Designing a minibinder against a FlgO domain-containing protein

The target, a FlgO domain-containing protein from a Gammaproteobacteria bacterium: MKMRFLLPVLATGFILAGCESNAIKEPTYADAKNNQFIPTNREAADVLVAQLGNRVTAPNTLIIASLVNVDKLEESSTLGRIVAEQVSAGFTKHGFRMQELKLRSNIYVQNNGGEFLLTREVEELAEAHRAPAVVVGSYATSREFVYINLKVIHPKSNVVLAVHDYALPLDSNNRRMLRN

The starting binder, 93 residues long: SDDDEDDKKKEKYLKILQKLLKIYEKMKKEGKLSDENKELKKQVEESEKKFLEGKKNGDPSILEVMEYIMNVFFWVIVEGSKAKRYEKKKKKQ

A model of the two together, with the target as the first chain:
């Protein structure tokens, strides 16, 4: 009756809910419980690309790093890597060339004064690849939800070019991703 | 309510937030915060407002704490990295 129509509408519904100007609002717990893990992460790139407009266009290269866990701001987990991979797939669908910052390296360091700084590796990779922007993010978890914060940053000026916040329900599958 | 786990996690997040706000206030005193990143500043101010309203209504939610942490974290990183680059330029002169 509506299953084949509802499935595309549900995936498109995130786009419609994000685009509906009369009801545009930040995600809430109630909204988050209906978010599907993979489509929502991939569609996050749609939101970011729309904000970038003509300032950063395909086929430019973007650097993307694993998301940082706010429990340990210098570390990530399997979830942080998987979200970054899904967001990267979304940018690739838009025609961007994605360079993933590999390994366990955190993109942030804490100096002797306690300040957090972007690592020089991020800027060096952006220069080497002539990437006009870097995609970074963090996540935090509660018992039932993970909240995700994404930024697109110009690597030399550190001006933020795009932002997107959203939440996903935790289930047994993605909760296991938090352990690594 | 099975809020014991979330209460413990919120207490942990509040400690993280206190650390970040201490760094933020130090950077503010040192003149290391700029108005160039208006979108980040807006996000920090909005999450701060939600956090403070939550405190007035009894207790901020774990989500309000998490949002504030993440926005302050990115702001201190971005502004700290800019300040570091400015100091590097001065040394070259």
């Amino acid at each position: 009756m509506k299953m084949r129509f509802l499935l595309p509408v549900l995936a498109t519904g995130f786009i419609l809910a994000g685009c509906e100007s009369n009801a545009i609002k930040e995600p809430t717990y109630a909204d988050a419980k209906n978010n599907q893990f993979i489509p929502t992460n991939r569609e996050a790139a749609d939101v970011l690309v729309a904000q970038l407009g003509n300032r950063v266009t395909a086929p430019n290269t973007l650097i993307i790093a694993s998301l940082v866990n706010v429990d340990k701001l210098e570390e990530s987990s399997t979830l942080g890597r998987i979200v970054a991979e899904q967001v990267s797939a979304g940018f690739t669908k838009h025609g961007f060339r994605m360079q993933e910052l590999k390994l366990r390296s955190n993109i942030y360091v804490q100096n002797n004064g306690g300040e957090f700084l972007l690592t020089r590796e991020v800027e060096e990779l952006a220069e080497a690849h002539r990437a006009p922007a870097v995609v970074v993010g963090s996540y935090a978890t509660s018992r039932e939800f993970v909240y995700i914060n994404l930024k697109v940053i110009h690597p030399k000026s550190n001006v933020v070019l795009a932002v997107h916040d959203y939440a996903l329900p935790l289930d047994s599958n993605n909760r296991r991703m938090l352990r690594n | 309510s099975d809020d014991d786990e979330d209460d413990k996690k919120k207490e942990k997040y509040l400690k993280i937030l206190q650390k970040l706000l201490k760094i933020y206030e130090k950077m503010k005193k040192e003149g290391k915060l700029s108005d160039e990143n208006k979108e980040l500043k807006k996000q920090v101010e909005e999450s701060e407002k939600k956090f403070l309203e939550g405190k007035k209504n009894g207790d901020p939610s774990i989500l309000e704490v998490m949002e504030y942490i993440m926005n302050v974290f990115f702001w201190v990183i971005v502004e700290g990295s800019k300040a570091k680059r400015y100091e590097k330029k001065k040394k070259k002169q």

The site lies mostly on the target's strands and adjoining loops. It includes a nonpolar patch around Y108, F116 and L118, the small residues from V136 to T141, polar N149, K151 and D165, and the stretch from K156 to V163. The binder meets it with three helices, the third supplying much of the contact. All structures and binding effects here are computed predictions, with no experimental measurement behind them. Each design is compared with the reference, the best design so far, which at first is the starting binder.

What happens with E39->K and F73->H? Binder E39 only grazes target V160, while F73 rests against the target's L73, Y108 and F116. Predicted binding is about the same. K39 reaches target L161 but sits near the like charge of R55, and the smaller, more polar H73 keeps only target L73. The contacts do not explain why losing the aromatic packing costs so little.

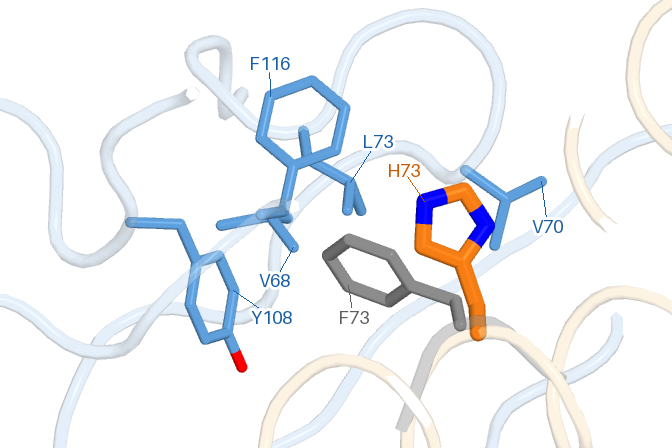
F73->H beside target V68, V70, L73, Y108 and F116, with the old side chain gray, the new one orange and target residues blue. These views use one predicted model apiece and draw its polar contacts as dashes; the text follows the consensus of the predictions, so the two can differ.

How do E36->D and I77->M fare? Binder E36 lies against target V159, and I77 against Y108, F116 and L118. There is no real change in predicted binding. The shorter D36 hardly reaches V159, while M77 keeps isoleucine's partners and adds target L117. This patch seems to accept either nonpolar shape.

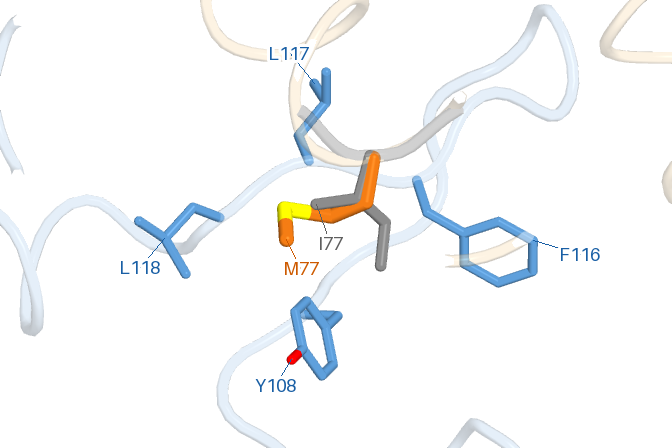
I77->M with target Y108, F116, L117 and L118.

What about E39->L with W75->Y? Binder E39 brushes target V160, and W75 has no lasting contact with the target. Predicted binding is much stronger, and this design becomes the reference. L39 packs against target L161, Y75 stays off the interface, and binder K82 gains a hydrogen bond to the backbone of target S157. Leucine plausibly suits this nonpolar spot better than a charged side chain, but the contacts hardly account for so large a gain, and neither replacement can be credited alone.

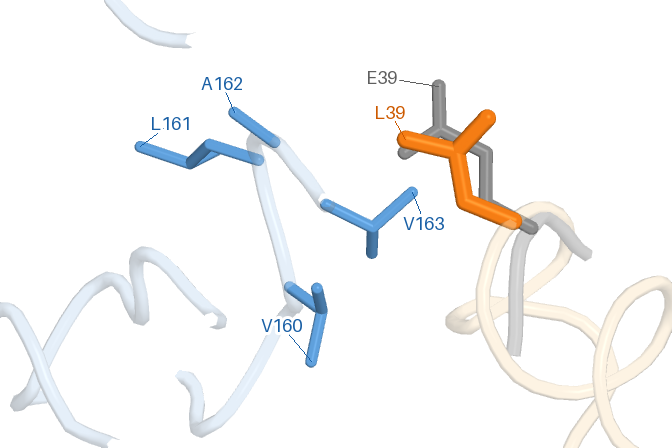
E39->L with target V160, L161, A162 and V163.

What follows from M70->L and K82->A? Binder M70 lies among target V70, S138, Y139, Y147 and N149, while K82 bonds to the S157 backbone and leans on N158. Predicted binding falls far below that of the reference. L70 keeps the same neighbors, but A82 loses the bond and scarcely reaches N158, and the binder's first helix gives up some packing. The lost bond may matter, and branched leucine may fit less well than flexible methionine.

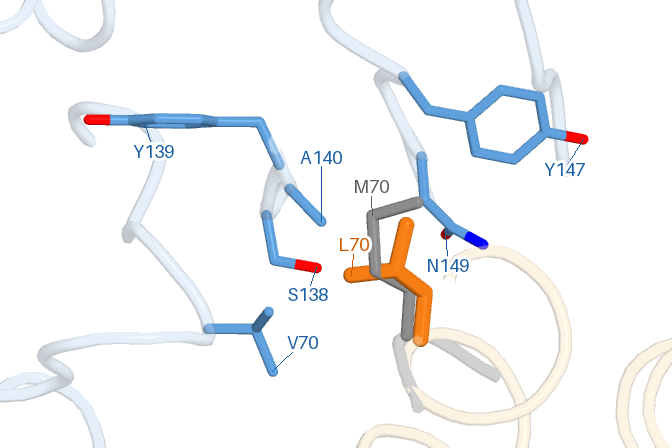
M70->L with target V70, S138, Y139, A140, Y147 and N149.

Do K9->R and L63->M make a difference? Binder K9 hydrogen-bonds to the side chain and backbone of target T141, and L63 touches Y29 and Y147. Predicted binding holds level. R9 still bonds to T141 and now touches target S142, while M63 keeps leucine's partners. Both replacements preserve the original chemistry, which probably explains the tolerance.

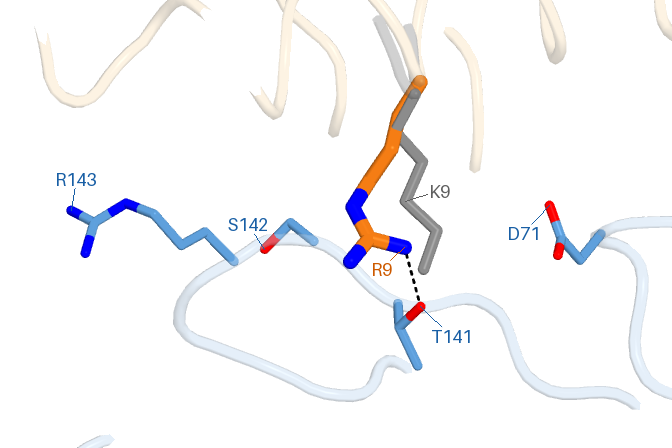
K9->R with target D71, T141, S142 and R143.

Where do L20->F and K82->L lead? Binder L20 sits on target F116, and K82 engages S157 and N158. They lead to weaker predicted binding. F20 keeps F116 and adds target L73, but L82 makes only glancing contact. Leucine's side chain cannot donate a hydrogen bond, so the loss at S157 is a likely cause, though the bulkier F20 may contribute.

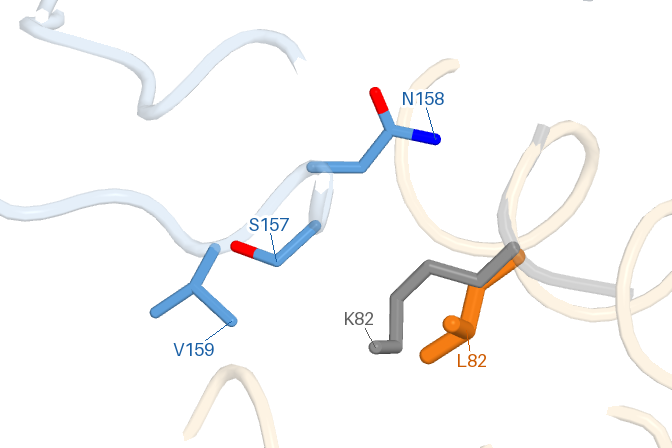
K82->L with target S157, N158 and V159.

And K32->R together with K82->A? Binder K32 forms a salt bridge with target E115, and K82 holds the S157 backbone. Predicted binding comes out weaker. R32 preserves the bridge, whereas A82 drops the bond, and the third helix loses some packing on target V68, I107 and Y147. This points toward position 82. The decline is milder than when A82 came with L70, hinting that L70 had a cost of its own.

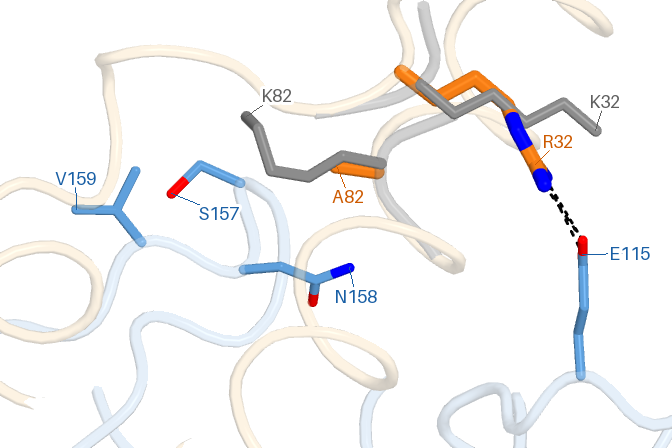
K82->A and K32->R with target E115, S157, N158 and V159.

What do E5->R and V78->S do? Binder E5 is in faint contact with target R143, and V78 nestles against I153, N158 and V160. Predicted binding is much weaker. S78 trades that packing for a hydrogen bond to the N158 backbone. R5 remains at the fringe of R143, while binder D2 loses its salt bridge to that residue. Serine is probably too small and polar for its spot, and the charge reversal near R143 may add to the damage.

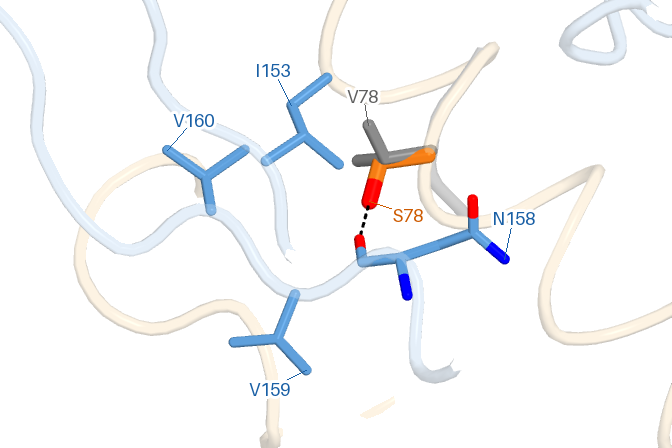
V78->S with target I153, N158, V159 and V160.

How does the binder take F74->W and V78->I? Its F74 covers target I107, V136, G137, S138 and K151, and V78 touches I153, N158 and V160. Predicted binding is stronger, so this design is the new reference, with L39 and Y75 carried along. W74 exchanges I107 for target V68 and adds a hydrogen bond to S138, while I78 keeps valine's partners. The small G137 and S138 likely leave room for a broad ring, whose nitrogen can donate a bond. Isoleucine may also fill its space better, and the gain cannot be divided between them.

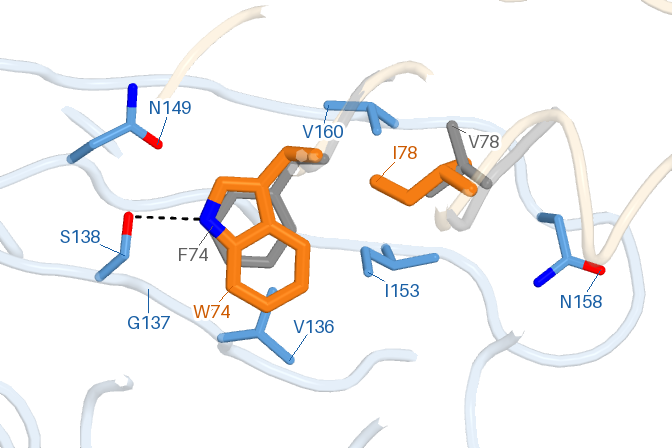
F74->W and V78->I with target V136, G137, S138, N149, I153, N158 and V160.

What comes of K9->Y and K28->D? In this reference, binder K9 just skims target T141 and S142, and K28 makes no persistent target contact. Predicted binding weakens sharply. Y9 packs on target T141, S142 and R143, and D28 stays clear of the target. Elsewhere, binder D2 stops packing on R143 and K26 loses its bond to the G113 backbone. The ring or the charge reversal may shift the first helix, though the contacts give no clear explanation.

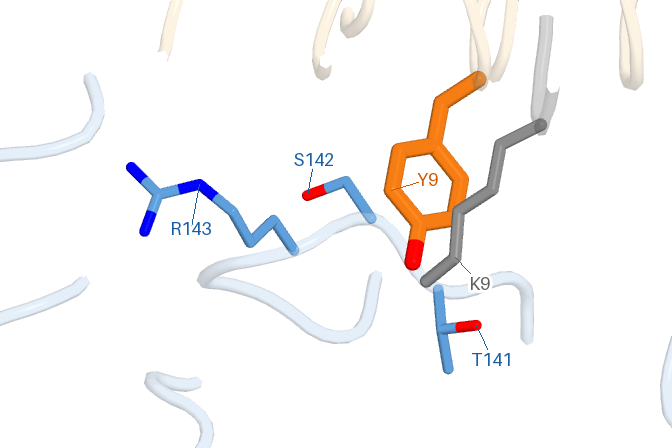
K9->Y with target T141, S142 and R143.

What if K9->Y is paired with K82->A? Binder K9 lightly touches target T141 and S142, and K82 bonds to S157. The result is weaker predicted binding. Y9 again spreads across T141 to R143, A82 loses its bond, and binder Y13 and Q43 lose theirs to target D71 and D165. Each replacement has appeared only in designs predicted to be weaker, so either could be responsible.

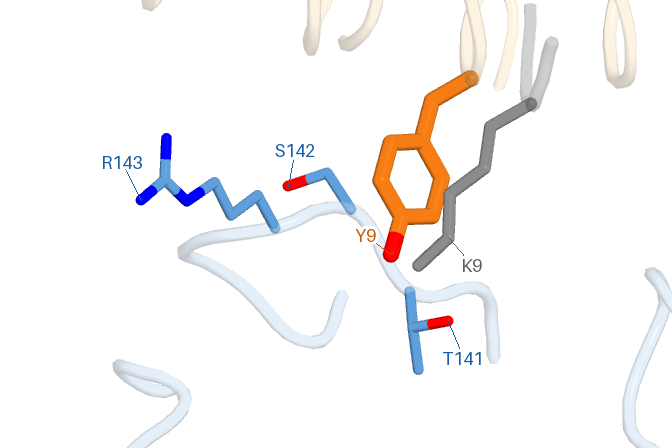
K9->Y, from the design with K82->A, beside target T141, S142 and R143.

Do L63->I and R85->K change anything? Binder L63 now rests on target F145, while R85 forms a salt bridge with E123 and bonds to the backbones of P155 and K156. Predicted binding is essentially unchanged. I63 touches target Y29 instead. K85 keeps E123 and P155 and swaps K156 for a bond to N158, suggesting that either long, positive side chain can serve.

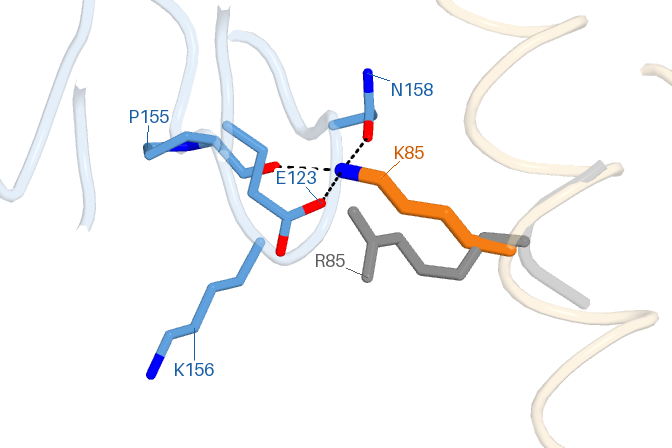
R85->K with target E123, P155, K156 and N158, the old binder laid onto the new pose.

How about L63->I with G80->Q? Binder L63 contacts target F145, and G80 is only just within reach of F116 and L117. Predicted binding stays about where it was. I63 meets target Y29 and Y147, and Q80 lies against E115 and bonds to the F116 backbone. Binder K26 loses its bond to target G113, so gains and losses may cancel.

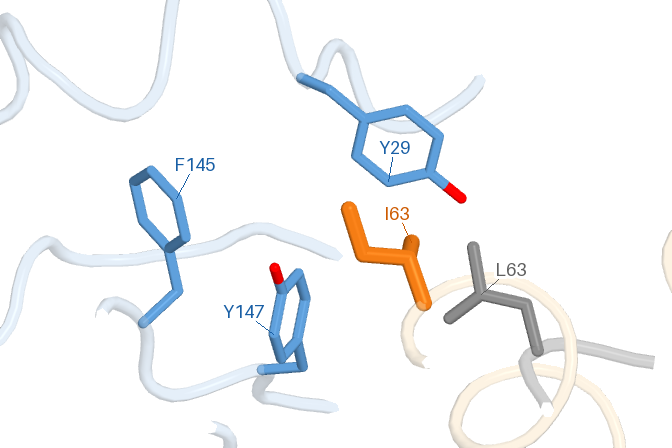
L63->I with target Y29, F145 and Y147.

What is the effect of Q43->N and L63->I? Binder Q43 hydrogen-bonds to target K151 and D165 and packs on V163, while L63 touches F145. This time predicted binding is weaker. N43 holds no steady contact, I63 only grazes target P27, and binder N71 and K82 lose their bonds to N149 and S157. Since I63 was tolerated in other pairings, the likelier cause is asparagine, which has glutamine's amide on a shorter arm.

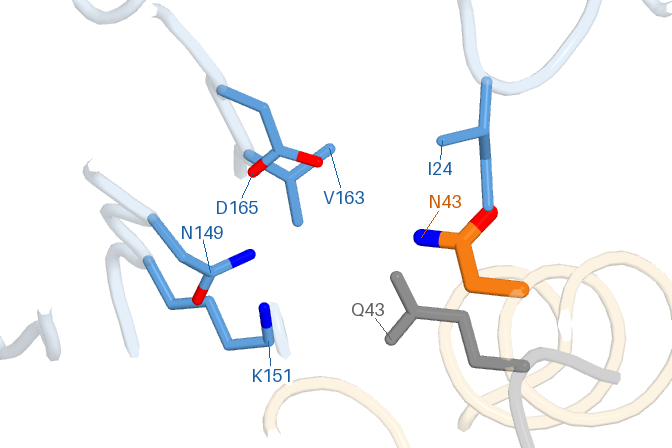
Q43->N with target I24, N149, K151, V163 and D165.

What happens with N37->Y and S81->L? Binder N37 bonds to the backbones of target N158 and V160 and touches V159, and S81 bonds to the backbone of L118. Predicted binding is far weaker. Y37 bonds to target S157 instead, both new side chains press on N158, and binder Q43 loses V163 and D165. Small polar residues probably fit close to the target backbone here in a way bulky ones cannot, though the two effects are not separated.

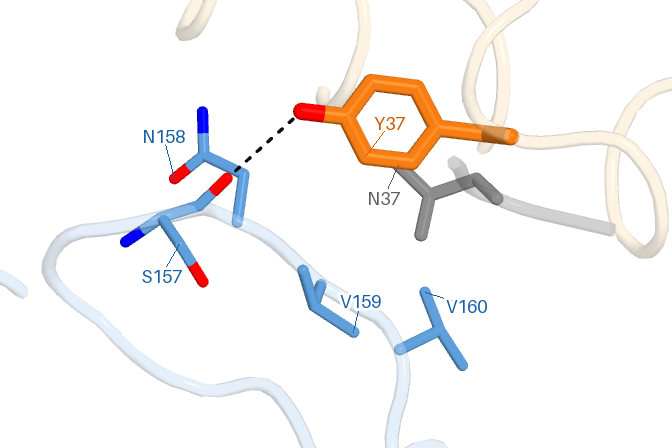
N37->Y with target S157, N158, V159 and V160.

How do E36->N and Q43->L turn out? Binder E36 packs on target V159, and Q43 links K151 and D165 beside V163. They give weaker predicted binding. N36 loses steady contact, and L43 keeps V163 but cannot make the hydrogen bonds. Shortening position 36 was tolerated earlier, so the results suggest that position 43 needs both reach and polarity.

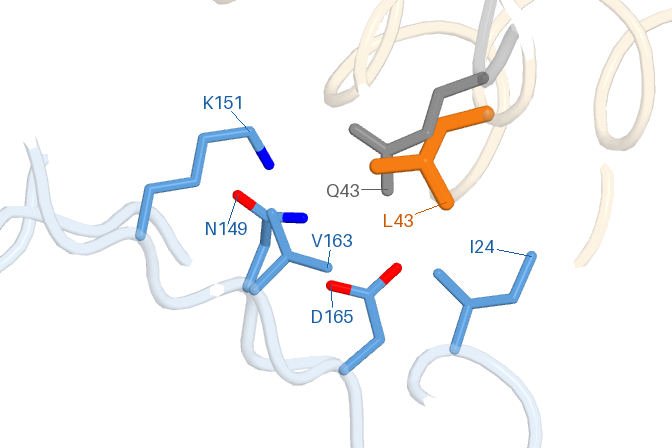
Q43->L with target I24, N149, K151, V163 and D165.

What about I23->Q and I69->T? Binder I23 lies on target F116, and I69 on target V70. Predicted binding shows no clear shift. Q23 keeps F116, bonds to its backbone and reaches E115, while T69 falls out of contact. The new bond may offset the lost packing, or neither position may contribute much.

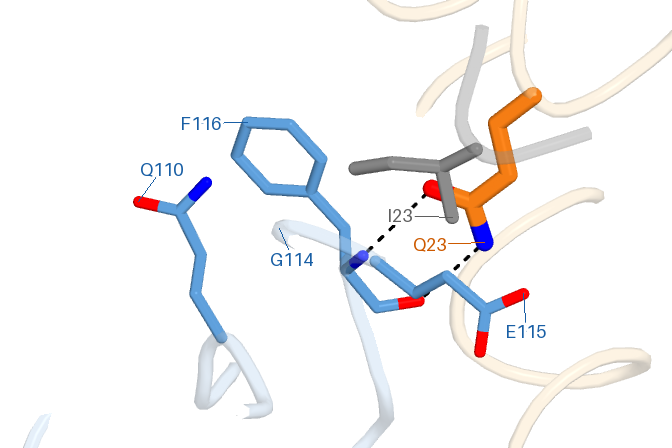
I23->Q with target Q110, G114, E115 and F116.

Where do L39->M and W74->H leave the binder? In this reference, its L39 lightly skirts target V160 to V163, and W74 covers V68, V136, G137, S138 and K151 while bonding to S138. Predicted binding is much weaker. M39 packs on target L161, A162 and V163. H74 keeps the S138 bond and reaches N149, but loses V68 and V136. The bond alone appears insufficient without a large nonpolar ring, although M39 may share responsibility.

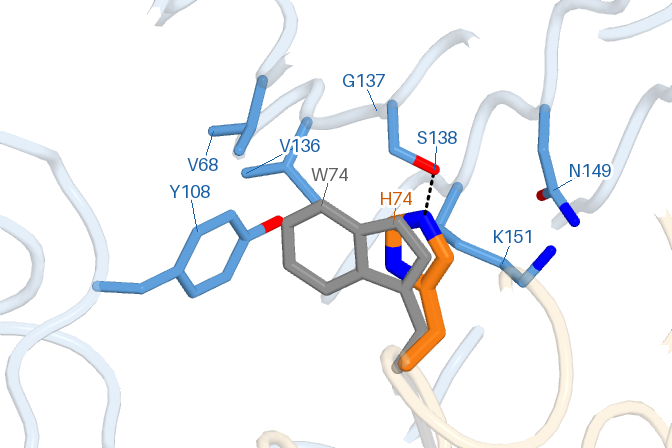
W74->H with target V68, Y108, V136, G137, S138, N149 and K151.

The best design overall carries E39->L, F74->W, W75->Y and V78->I. Its predicted binding is much stronger than the starting binder's, and its interface is modelled with confidence.

Its sequence: SDDDEDDKKKEKYLKILQKLLKIYEKMKKEGKLSDENKLLKKQVEESEKKFLEGKKNGDPSILEVMEYIMNVFWYVIIEGSKAKRYEKKKKKQ

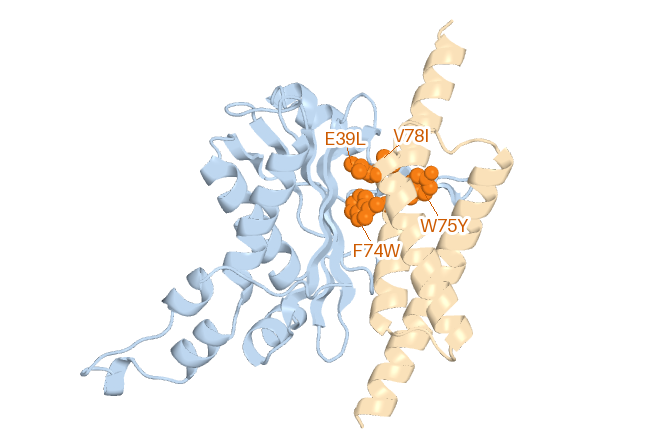
The whole final complex, with the target pale blue, the binder pale orange and side chains that differ from the start as orange spheres.

What does this target want from a binder? Replacements came in pairs, so single-position preferences are inferences. The predictions favor a nonpolar third helix face, with tryptophan at binder position 74 over target V136 to S138, isoleucine at 78 against I153 and V160, methionine at 70 and a nonpolar residue at 77. They also favor leucine at 39, near target L161, together with tyrosine at 75.

Around that core, they favor polar side chains of the proper length: binder Q43 for target K151 and D165, N37 and S81 for the target backbone, K82 for S157, and a positive residue at 85 for E123. Position 63 accepts several nonpolar shapes. The predictions argue against a small or polar residue at 74 or 78, bulk at 37 and 81 together, tyrosine at 9, and giving up the hydrogen bonds at 43 or 82.